# Mutating a minibinder against a TrfB domain protein

The target is the TrfB transcriptional repressor protein domain-containing protein from Betaproteobacteria.

Target sequence: MKLKRLSPDEFDSLPWMAKTRFHDQTWSILRAVLVDGRTQADVATEYGVSKQRVNSLMGDFKRNYIAQAAATSNAVVSVTLEMPEQLALEVAGLLDALKACTDEDKKTEALEKAQNAVRRATKLLKG

Starting binder: SDDFETELLILYMKAEESGNEKQEFIFQTLLKLVEIADANRDSPEGRKLMARTIDLGEAALDQAEREAAQ

Here is the predicted structure of the unmutated complex.
Amino acid sequence: MKLKRLSPDEFDSLPWMAKTRFHDQTWSILRAVLVDGRTQADVATEYGVSKQRVNSLMGDFKRNYIAQAAATSNAVVSVTLEMPEQLALEVAGLLDALKACTDEDKKTEALEKAQNAVRRATKLLKG
Amino acid sequence: SDDFETELLILYMKAEESGNEKQEFIFQTLLKLVEIADANRDSPEGRKLMARTIDLGEAALDQAEREAAQ
Repeated sequence: MKLKRLSPDEFDSLPWMAKTRFHDQTWSILRAVLVDGRTQADVATEYGVSKQRVNSLMGDFKRNYIAQAAATSNAVVSVTLEMPEQLALEVAGLLDALKACTDEDKKTEALEKAQNAVRRATKLLKG
Repeated sequence: SDDFETELLILYMKAEESGNEKQEFIFQTLLKLVEIADANRDSPEGRKLMARTIDLGEAALDQAEREAAQ
């Protein structure tokens, strides 16, 4: 399977690069996977760590990137997705309320609360 | 798998950087579904969700490649 890659410039421009949260080795591992397109198993072998450790670092990076991007995004998209019925009903209800609302401050607060609820549900399932 | 999730993440990051709002939402949603499914992999419901998420993800990857090739 051919892995998609970030360019070096895309990686170096990541918003949280200016506020280092990870050690230098962690950044080298992330770069090897995201820029160099190497599998997590190959990177684990090269850096002398477990594949589980590399996967954990990728998970940490993913969660931090998504949280930061979501906090700054104003994007609106149209998509067709399959998802569990209960989740789809709640998302559809929220989207209808967002379309009807004209108060931009309320919309921002509602989106933040919806994001937090998803995070809490994820934490509950992992805990 | 781990490689599939990494590919979704990279495509999400590229969509975010380029301002492709449709792909950004699609890949972000798929990443969340993978996370939920993986957290529940010990149940039949979680395994079903993973299988459906992979199918949706492959369709989304194919669509993104078609749009990039135009």

None of these binders was made or tested, so all structures and binding effects here are computed predictions.

## N40W

What does a tryptophan do at the binder's N40, a helix 2 residue with no steady hold on the target? N40W is predicted to leave binding about the same. The tryptophan finds no lasting partner either, which probably explains the result, although binder K14 loses a hydrogen bond to the backbone of target R5. The starting design remains the template, the best design so far and the basis of the next mutant.

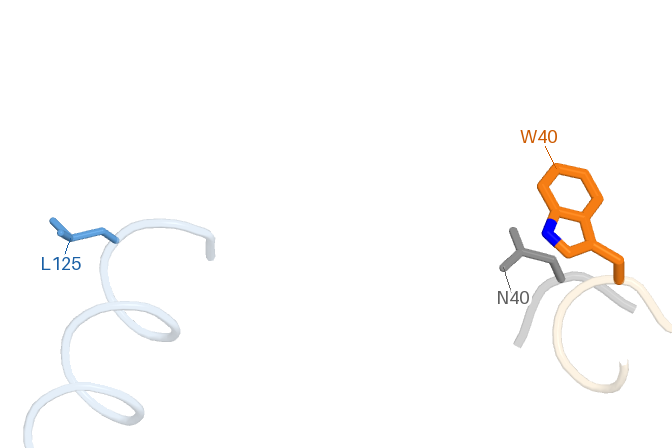
N40W with target L125, showing the old side chain in gray, the new one in orange and the target in blue. Only one of the repeated predictions is pictured each time, with dashes for its possible hydrogen bonds; the text follows the consensus of the predictions, so the two can differ.

## E16N

Binder E16, in helix 1, rests against target A69. How does a shorter, neutral asparagine compare? E16N is predicted to improve binding and becomes the template. The asparagine lies against target Y65 and hydrogen-bonds to it, suggesting that a compact amide suits this spot better than a long acid.

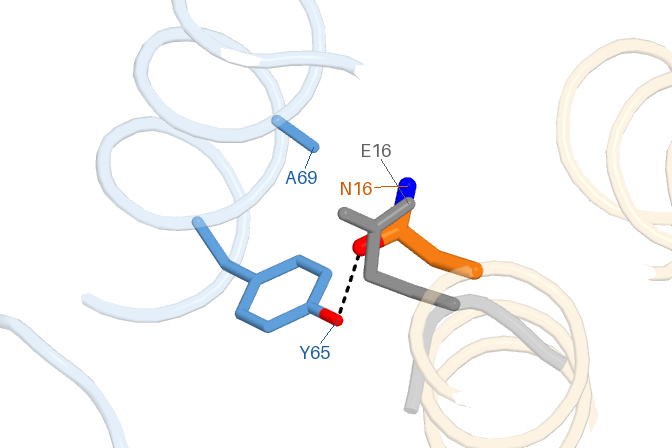
E16N with target Y65 and A69.

## L11R

What if binder L11, which leans on target K4 from helix 1, becomes arginine? The mutation is predicted to impair binding and is dropped. Binder E7 gains a hydrogen bond to the backbone of target K4, but the arginine puts its positive charge close to that lysine, and repulsion is the likely cost.

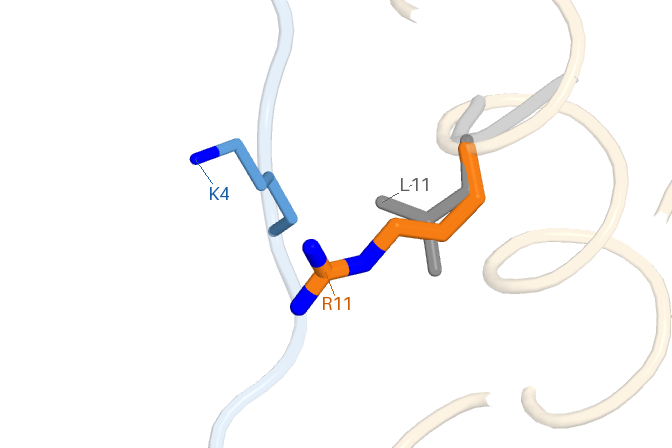
L11R with target K4.

## M13V

In helix 1, binder M13 nestles among target L6, L14, F61 and Y65, with a backbone hydrogen bond to that tyrosine. What happens with valine? Predicted binding hardly changes, and the template keeps methionine. Valine reaches only target L6 and Y65, so a smaller hydrophobic contact may be enough here.

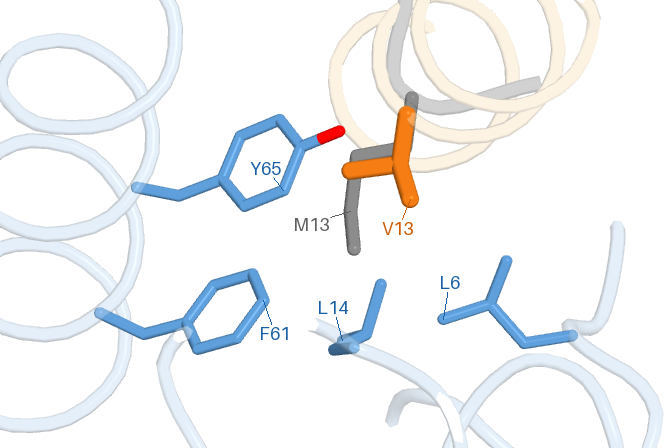
M13V with target L6, L14, F61 and Y65.

## I10Y

How does tyrosine fare in place of binder I10, which fits against target K4, R5, L6 and L34 from helix 1? I10Y is predicted to impair binding, so isoleucine stays. The mutant cannot be placed reliably on the target. A plausible reading is that the long, polar-tipped ring does not fit the space isoleucine fills.

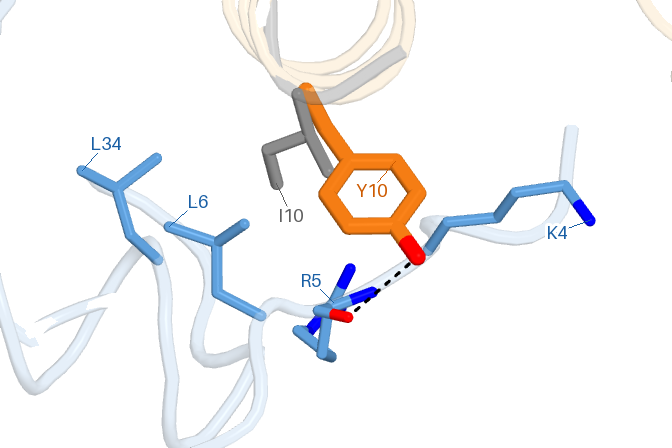
I10Y with target K4, R5, L6 and L34.

## T6W

Binder T6 touches target M58 from helix 1. What comes of making it tryptophan? This is predicted to impair binding severely, and the template is unchanged. The modelled complex is too uncertain to give new contacts, but the bulky indole may keep the helix from settling against the target.

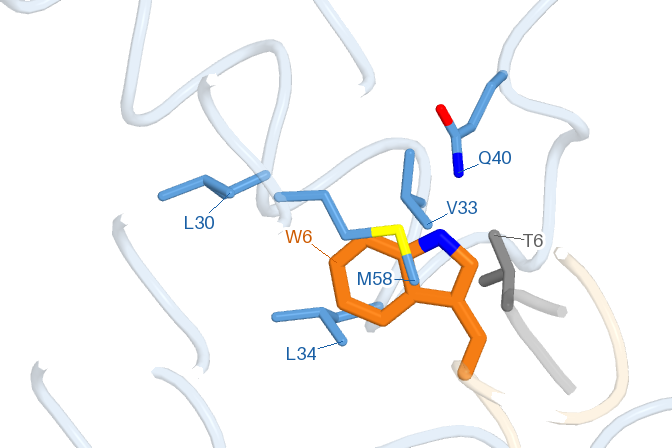
T6W with target L30, V33, L34, Q40 and M58.

## E5K

What is the effect of lysine at binder E5, the helix 1 glutamate that forms a salt bridge with target K62? The reversal is predicted to impair binding greatly and is discarded. No dependable pose emerges, though the likely problem is that an attraction has become a repulsion between lysines.

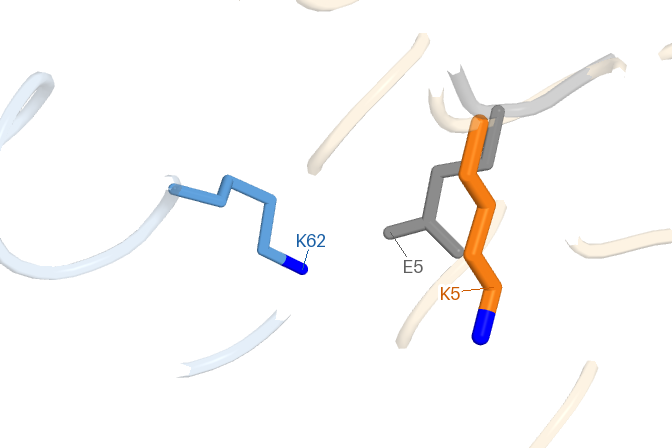
E5K laid onto the earlier design's pose, with target K62.

## Y12V+E65W

Binder Y12 in helix 1 lies against target Y65 and I66, while binder E65 in helix 3 touches target K4 and pairs with its charge. What do valine and tryptophan, respectively, do here? Together they are predicted to impair binding sharply, and neither is kept. The binding geometry becomes uncertain. Lost aromatic packing, a lost salt bridge or added bulk could each contribute.

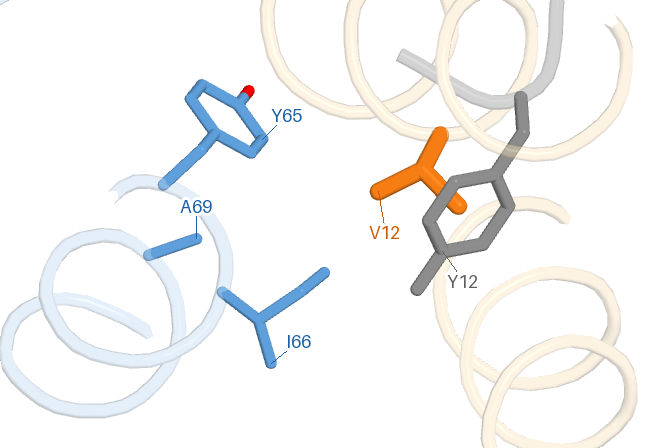
Y12V with target Y65, I66 and A69.

## D2T+T6L

Early in helix 1, binder D2 touches target Q40, forms a salt bridge with K51 and hydrogen-bonds to N55. Binder T6 meets target M58. How does D2T+T6L compare? The pair is predicted to impair binding, so the template stands.

The new threonine only grazes target Q40 and N55. The leucine meets target L3 and V33, and binder E17 picks up target L14. Losing the aspartate's polar interactions may outweigh these gains, but the mutations' effects cannot be separated.

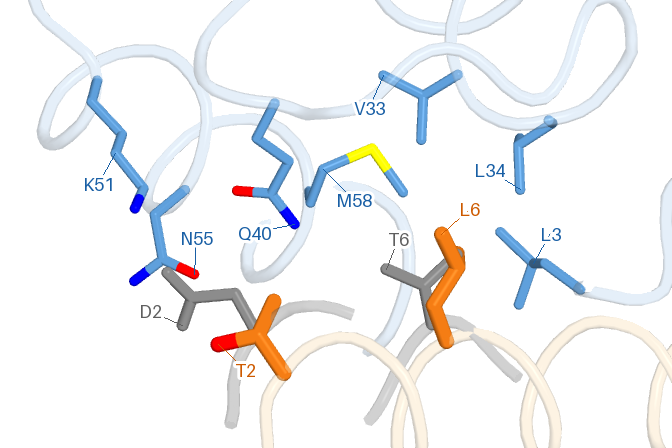
D2T+T6L with target L3, V33, L34, Q40, K51, N55 and M58.

## E5D

Does side-chain length matter in the salt bridge from binder E5 to target K62? Shortening glutamate to aspartate is predicted to impair binding, and glutamate is retained. The aspartate scarcely reaches the lysine. Together with E5K, this suggests that the position needs both a negative charge and the length to deliver it.

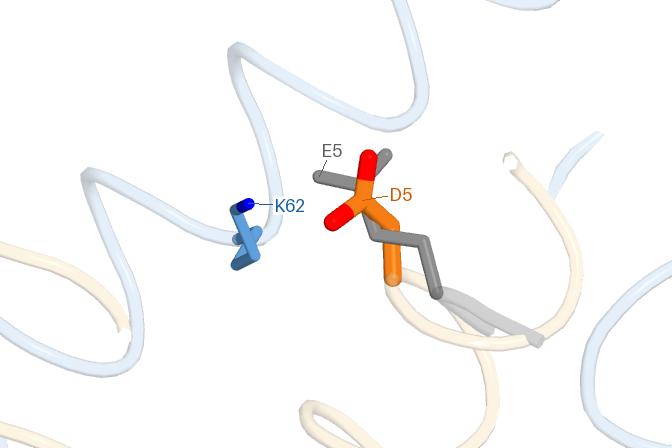
E5D with target K62.

## E35Y

Binder E35, in helix 2, only brushes target K62. What if it becomes tyrosine? E35Y is predicted to impair binding and is set aside. There is no trustworthy pose to explain why, although the glutamate might attract the lysine even without close contact.

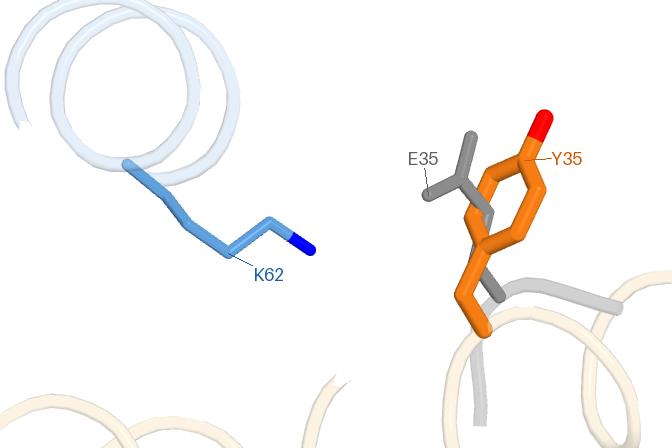
E35Y with target K62.

## L31V+E35K

In helix 2, binder L31 skims target K62 and I66, and binder E35 skims that same lysine. What follows from valine at 31 and lysine at 35? The combination is predicted to impair binding by a wide margin and is not carried forward. Its placement on the target is unresolved. Positive charge near target K62 is again a suspect, though the smaller valine may share the blame.

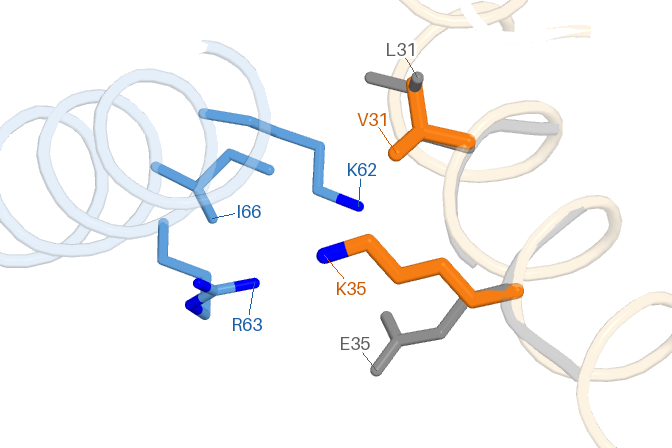
L31V+E35K laid onto the earlier design's pose, with target K62, R63 and I66.

## K14F

From helix 1, binder K14 makes a salt bridge with target E10 and a hydrogen bond to the backbone of target R5. How does phenylalanine do in its place? It is predicted to impair binding, so lysine stays. The ring lies against target K4, L6 and E10, while binder L11 loses touch with target K4. The new packing apparently cannot repay the lost polar interactions.

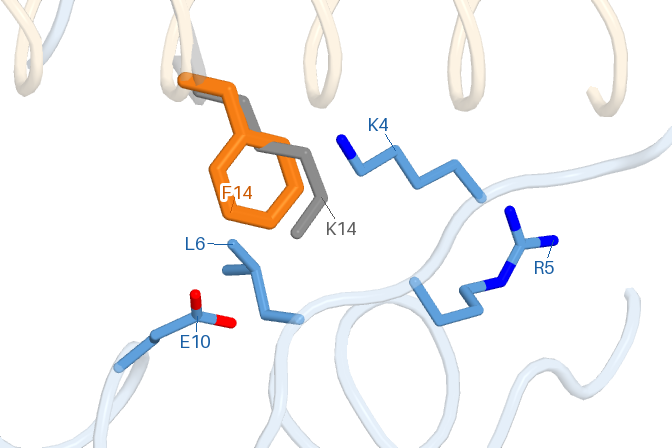
K14F with target K4, R5, L6 and E10.

## E24K

What does lysine do at binder E24, a helix 2 residue in faint contact with target S73 and A75? E24K is predicted to improve binding, and this mutant is the new template. The lysine only brushes target A69 and S73, and binder I10 loses its contact with target L6, so these contacts do not explain the gain.

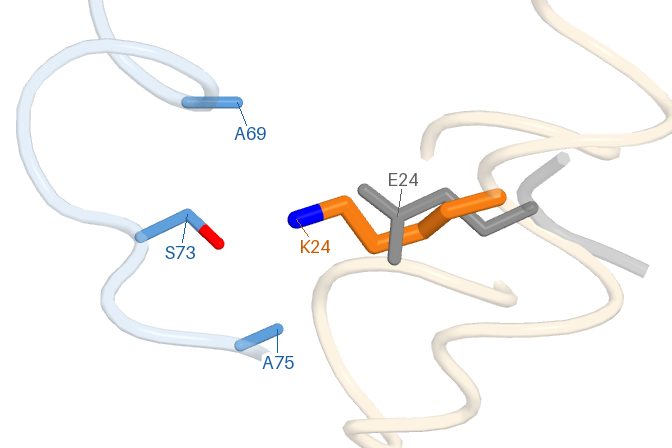
E24K with target A69, S73 and A75.

## L9V

Binder L9 presses against target F61 and K62 from helix 1. What changes with valine? The swap is predicted to impair binding, and the template keeps leucine. Valine has the same partners, while binder D3 gains contact with target T39 and binder T6 hydrogen-bonds to target Q40. The loss is not evident from these contacts, but valine may fill the space less well or favor the helix less.

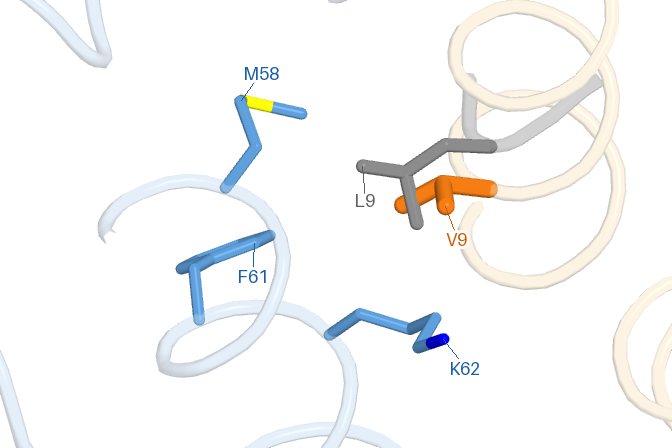
L9V with target M58, F61 and K62.

## L11G+E17M

In helix 1, binder L11 rests on target K4, and binder E17 just reaches target P15 and Y65. What happens with glycine at 11 and methionine at 17? The pair is predicted to improve binding, and both mutations enter the template.

Methionine settles against target E10, glycine has no stable partner, and target K4 loses its packing with binder E7 and its salt bridge with binder E65. Removing an acid near target E10 may help, but neither mutation can be credited alone.

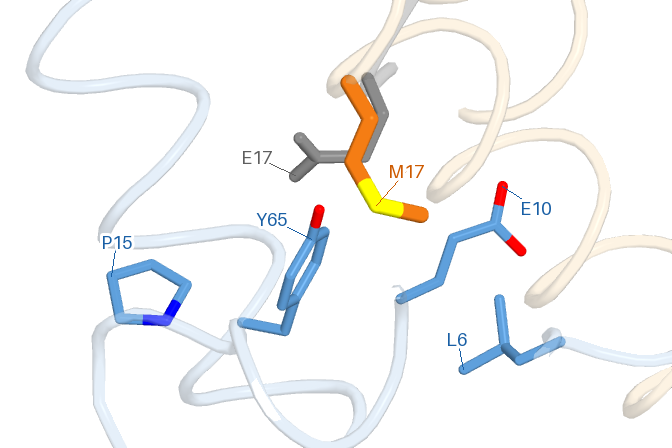
E17M with target L6, E10, P15 and Y65.

## L31Y

How does a larger tyrosine fare at binder L31, which lightly touches target K62 and I66? L31Y is predicted to impair binding and is left out. The ring packs against target K62, but that lysine's salt bridge with binder E5 disappears. This looks like a poor trade, in line with E5D and E5K.

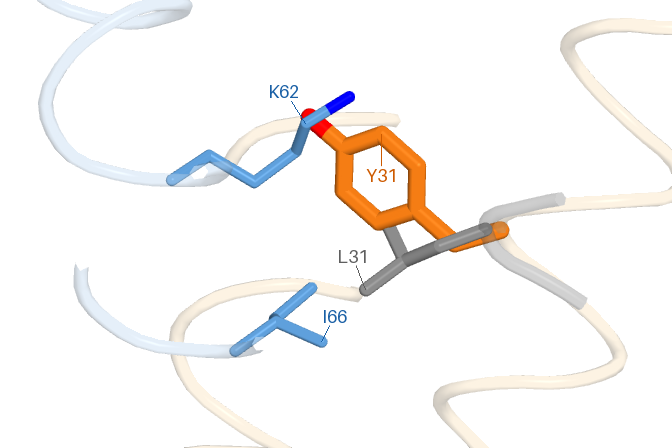
L31Y with target K62 and I66.

## Y12F+K24A

In the current template, binder Y12 contacts target Y65, I66 and A69, and binder K24 hydrogen-bonds to the backbone of target A69. What if they become phenylalanine and alanine? The mutant is predicted to impair binding, so the template holds.

Phenylalanine keeps the tyrosine's partners, whereas alanine makes no lasting contact. Packing also disappears between binder D2 and target Q40, binder N16 and target Y65, and binder L61 and target M1. The lysine's lost hydrogen bond is a plausible cause, though the missing hydroxyl could matter too.

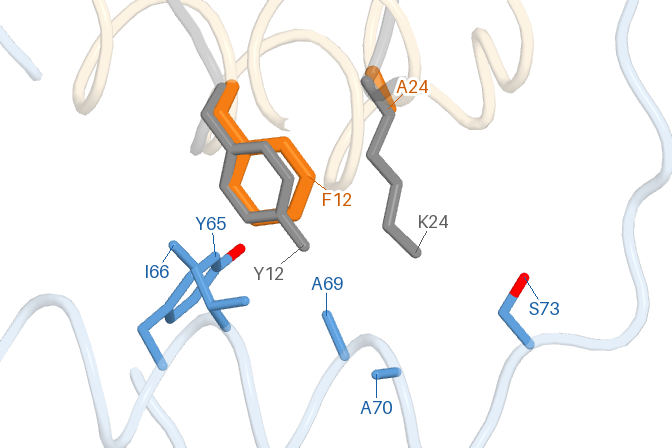
Y12F+K24A with target Y65, I66, A69, A70 and S73.

## E58D

Binder E58, in helix 3, has no consistent target contact. Does aspartate make a difference? Binding is predicted to stay about level, and the template keeps glutamate. Binder L61 loses contact with target M1, but the aspartate itself remains unengaged, which probably accounts for the similar result.

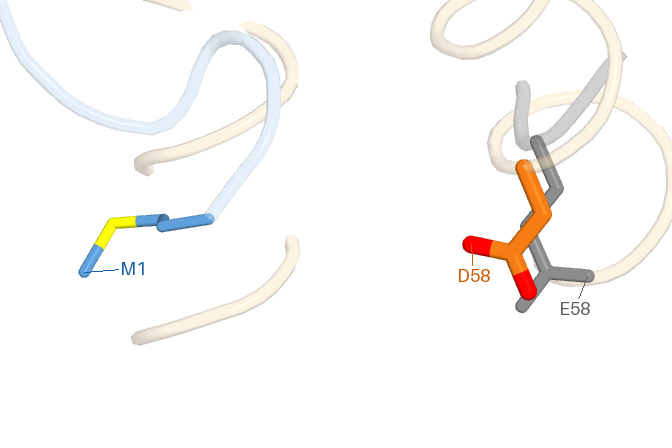
E58D with target M1.

## E16N+E24K+L11G+E17M

The best design overall carries E16N+E24K+L11G+E17M, a combination predicted to improve binding greatly over the start. Its interface is modelled with confidence.

Final binder: SDDFETELLIGYMKANMSGNEKQKFIFQTLLKLVEIADANRDSPEGRKLMARTIDLGEAALDQAEREAAQ

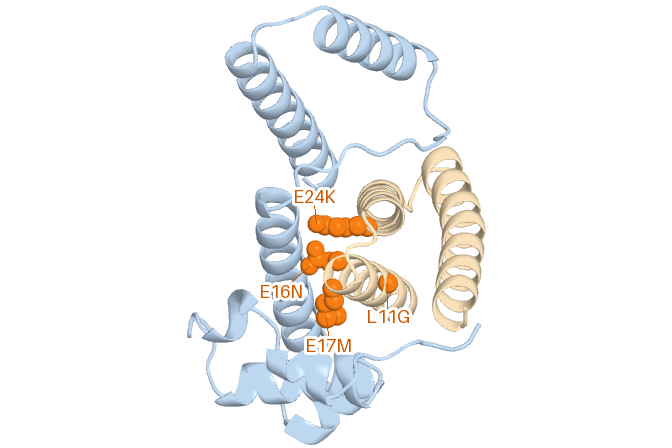
The final complex, with the target in pale blue, the binder in pale orange and side chains that differ from the start as orange spheres.

## What this target wants from a binder

The predictions favor an interface carried by helix 1, with a hydrophobic middle. Binder L9, I10, Y12 and M13 cover a target surface that includes L6, L14, L34, F61, Y65 and I66. Leucine is preferred to valine at 9 and isoleucine to tyrosine at 10, while 13 tolerates valine. Tyrosine is the safer choice at 12, though it is only ever changed alongside another residue.

Around that middle, the models favor matched polar partners: a full-length glutamate at binder position 5 for target K62, lysine at 14 for target E10 and the R5 backbone, and asparagine at 16 for target Y65. Lysine is also favored at 24, where it reaches the backbone of target A69 in the final design. Aspartate at 2, facing target K51, and glycine at 11 with methionine at 17 are supported only by paired mutations. Binder E21, Q28 and L61 add contacts with target S73, I66 and M1, respectively, but are not varied.

The predictions argue against tryptophan at binder position 6, tyrosine at 31 or 35, and positive charge beside target K4 or K62. They also discourage giving up a salt bridge for aromatic packing, as happens in both K14F and L31Y.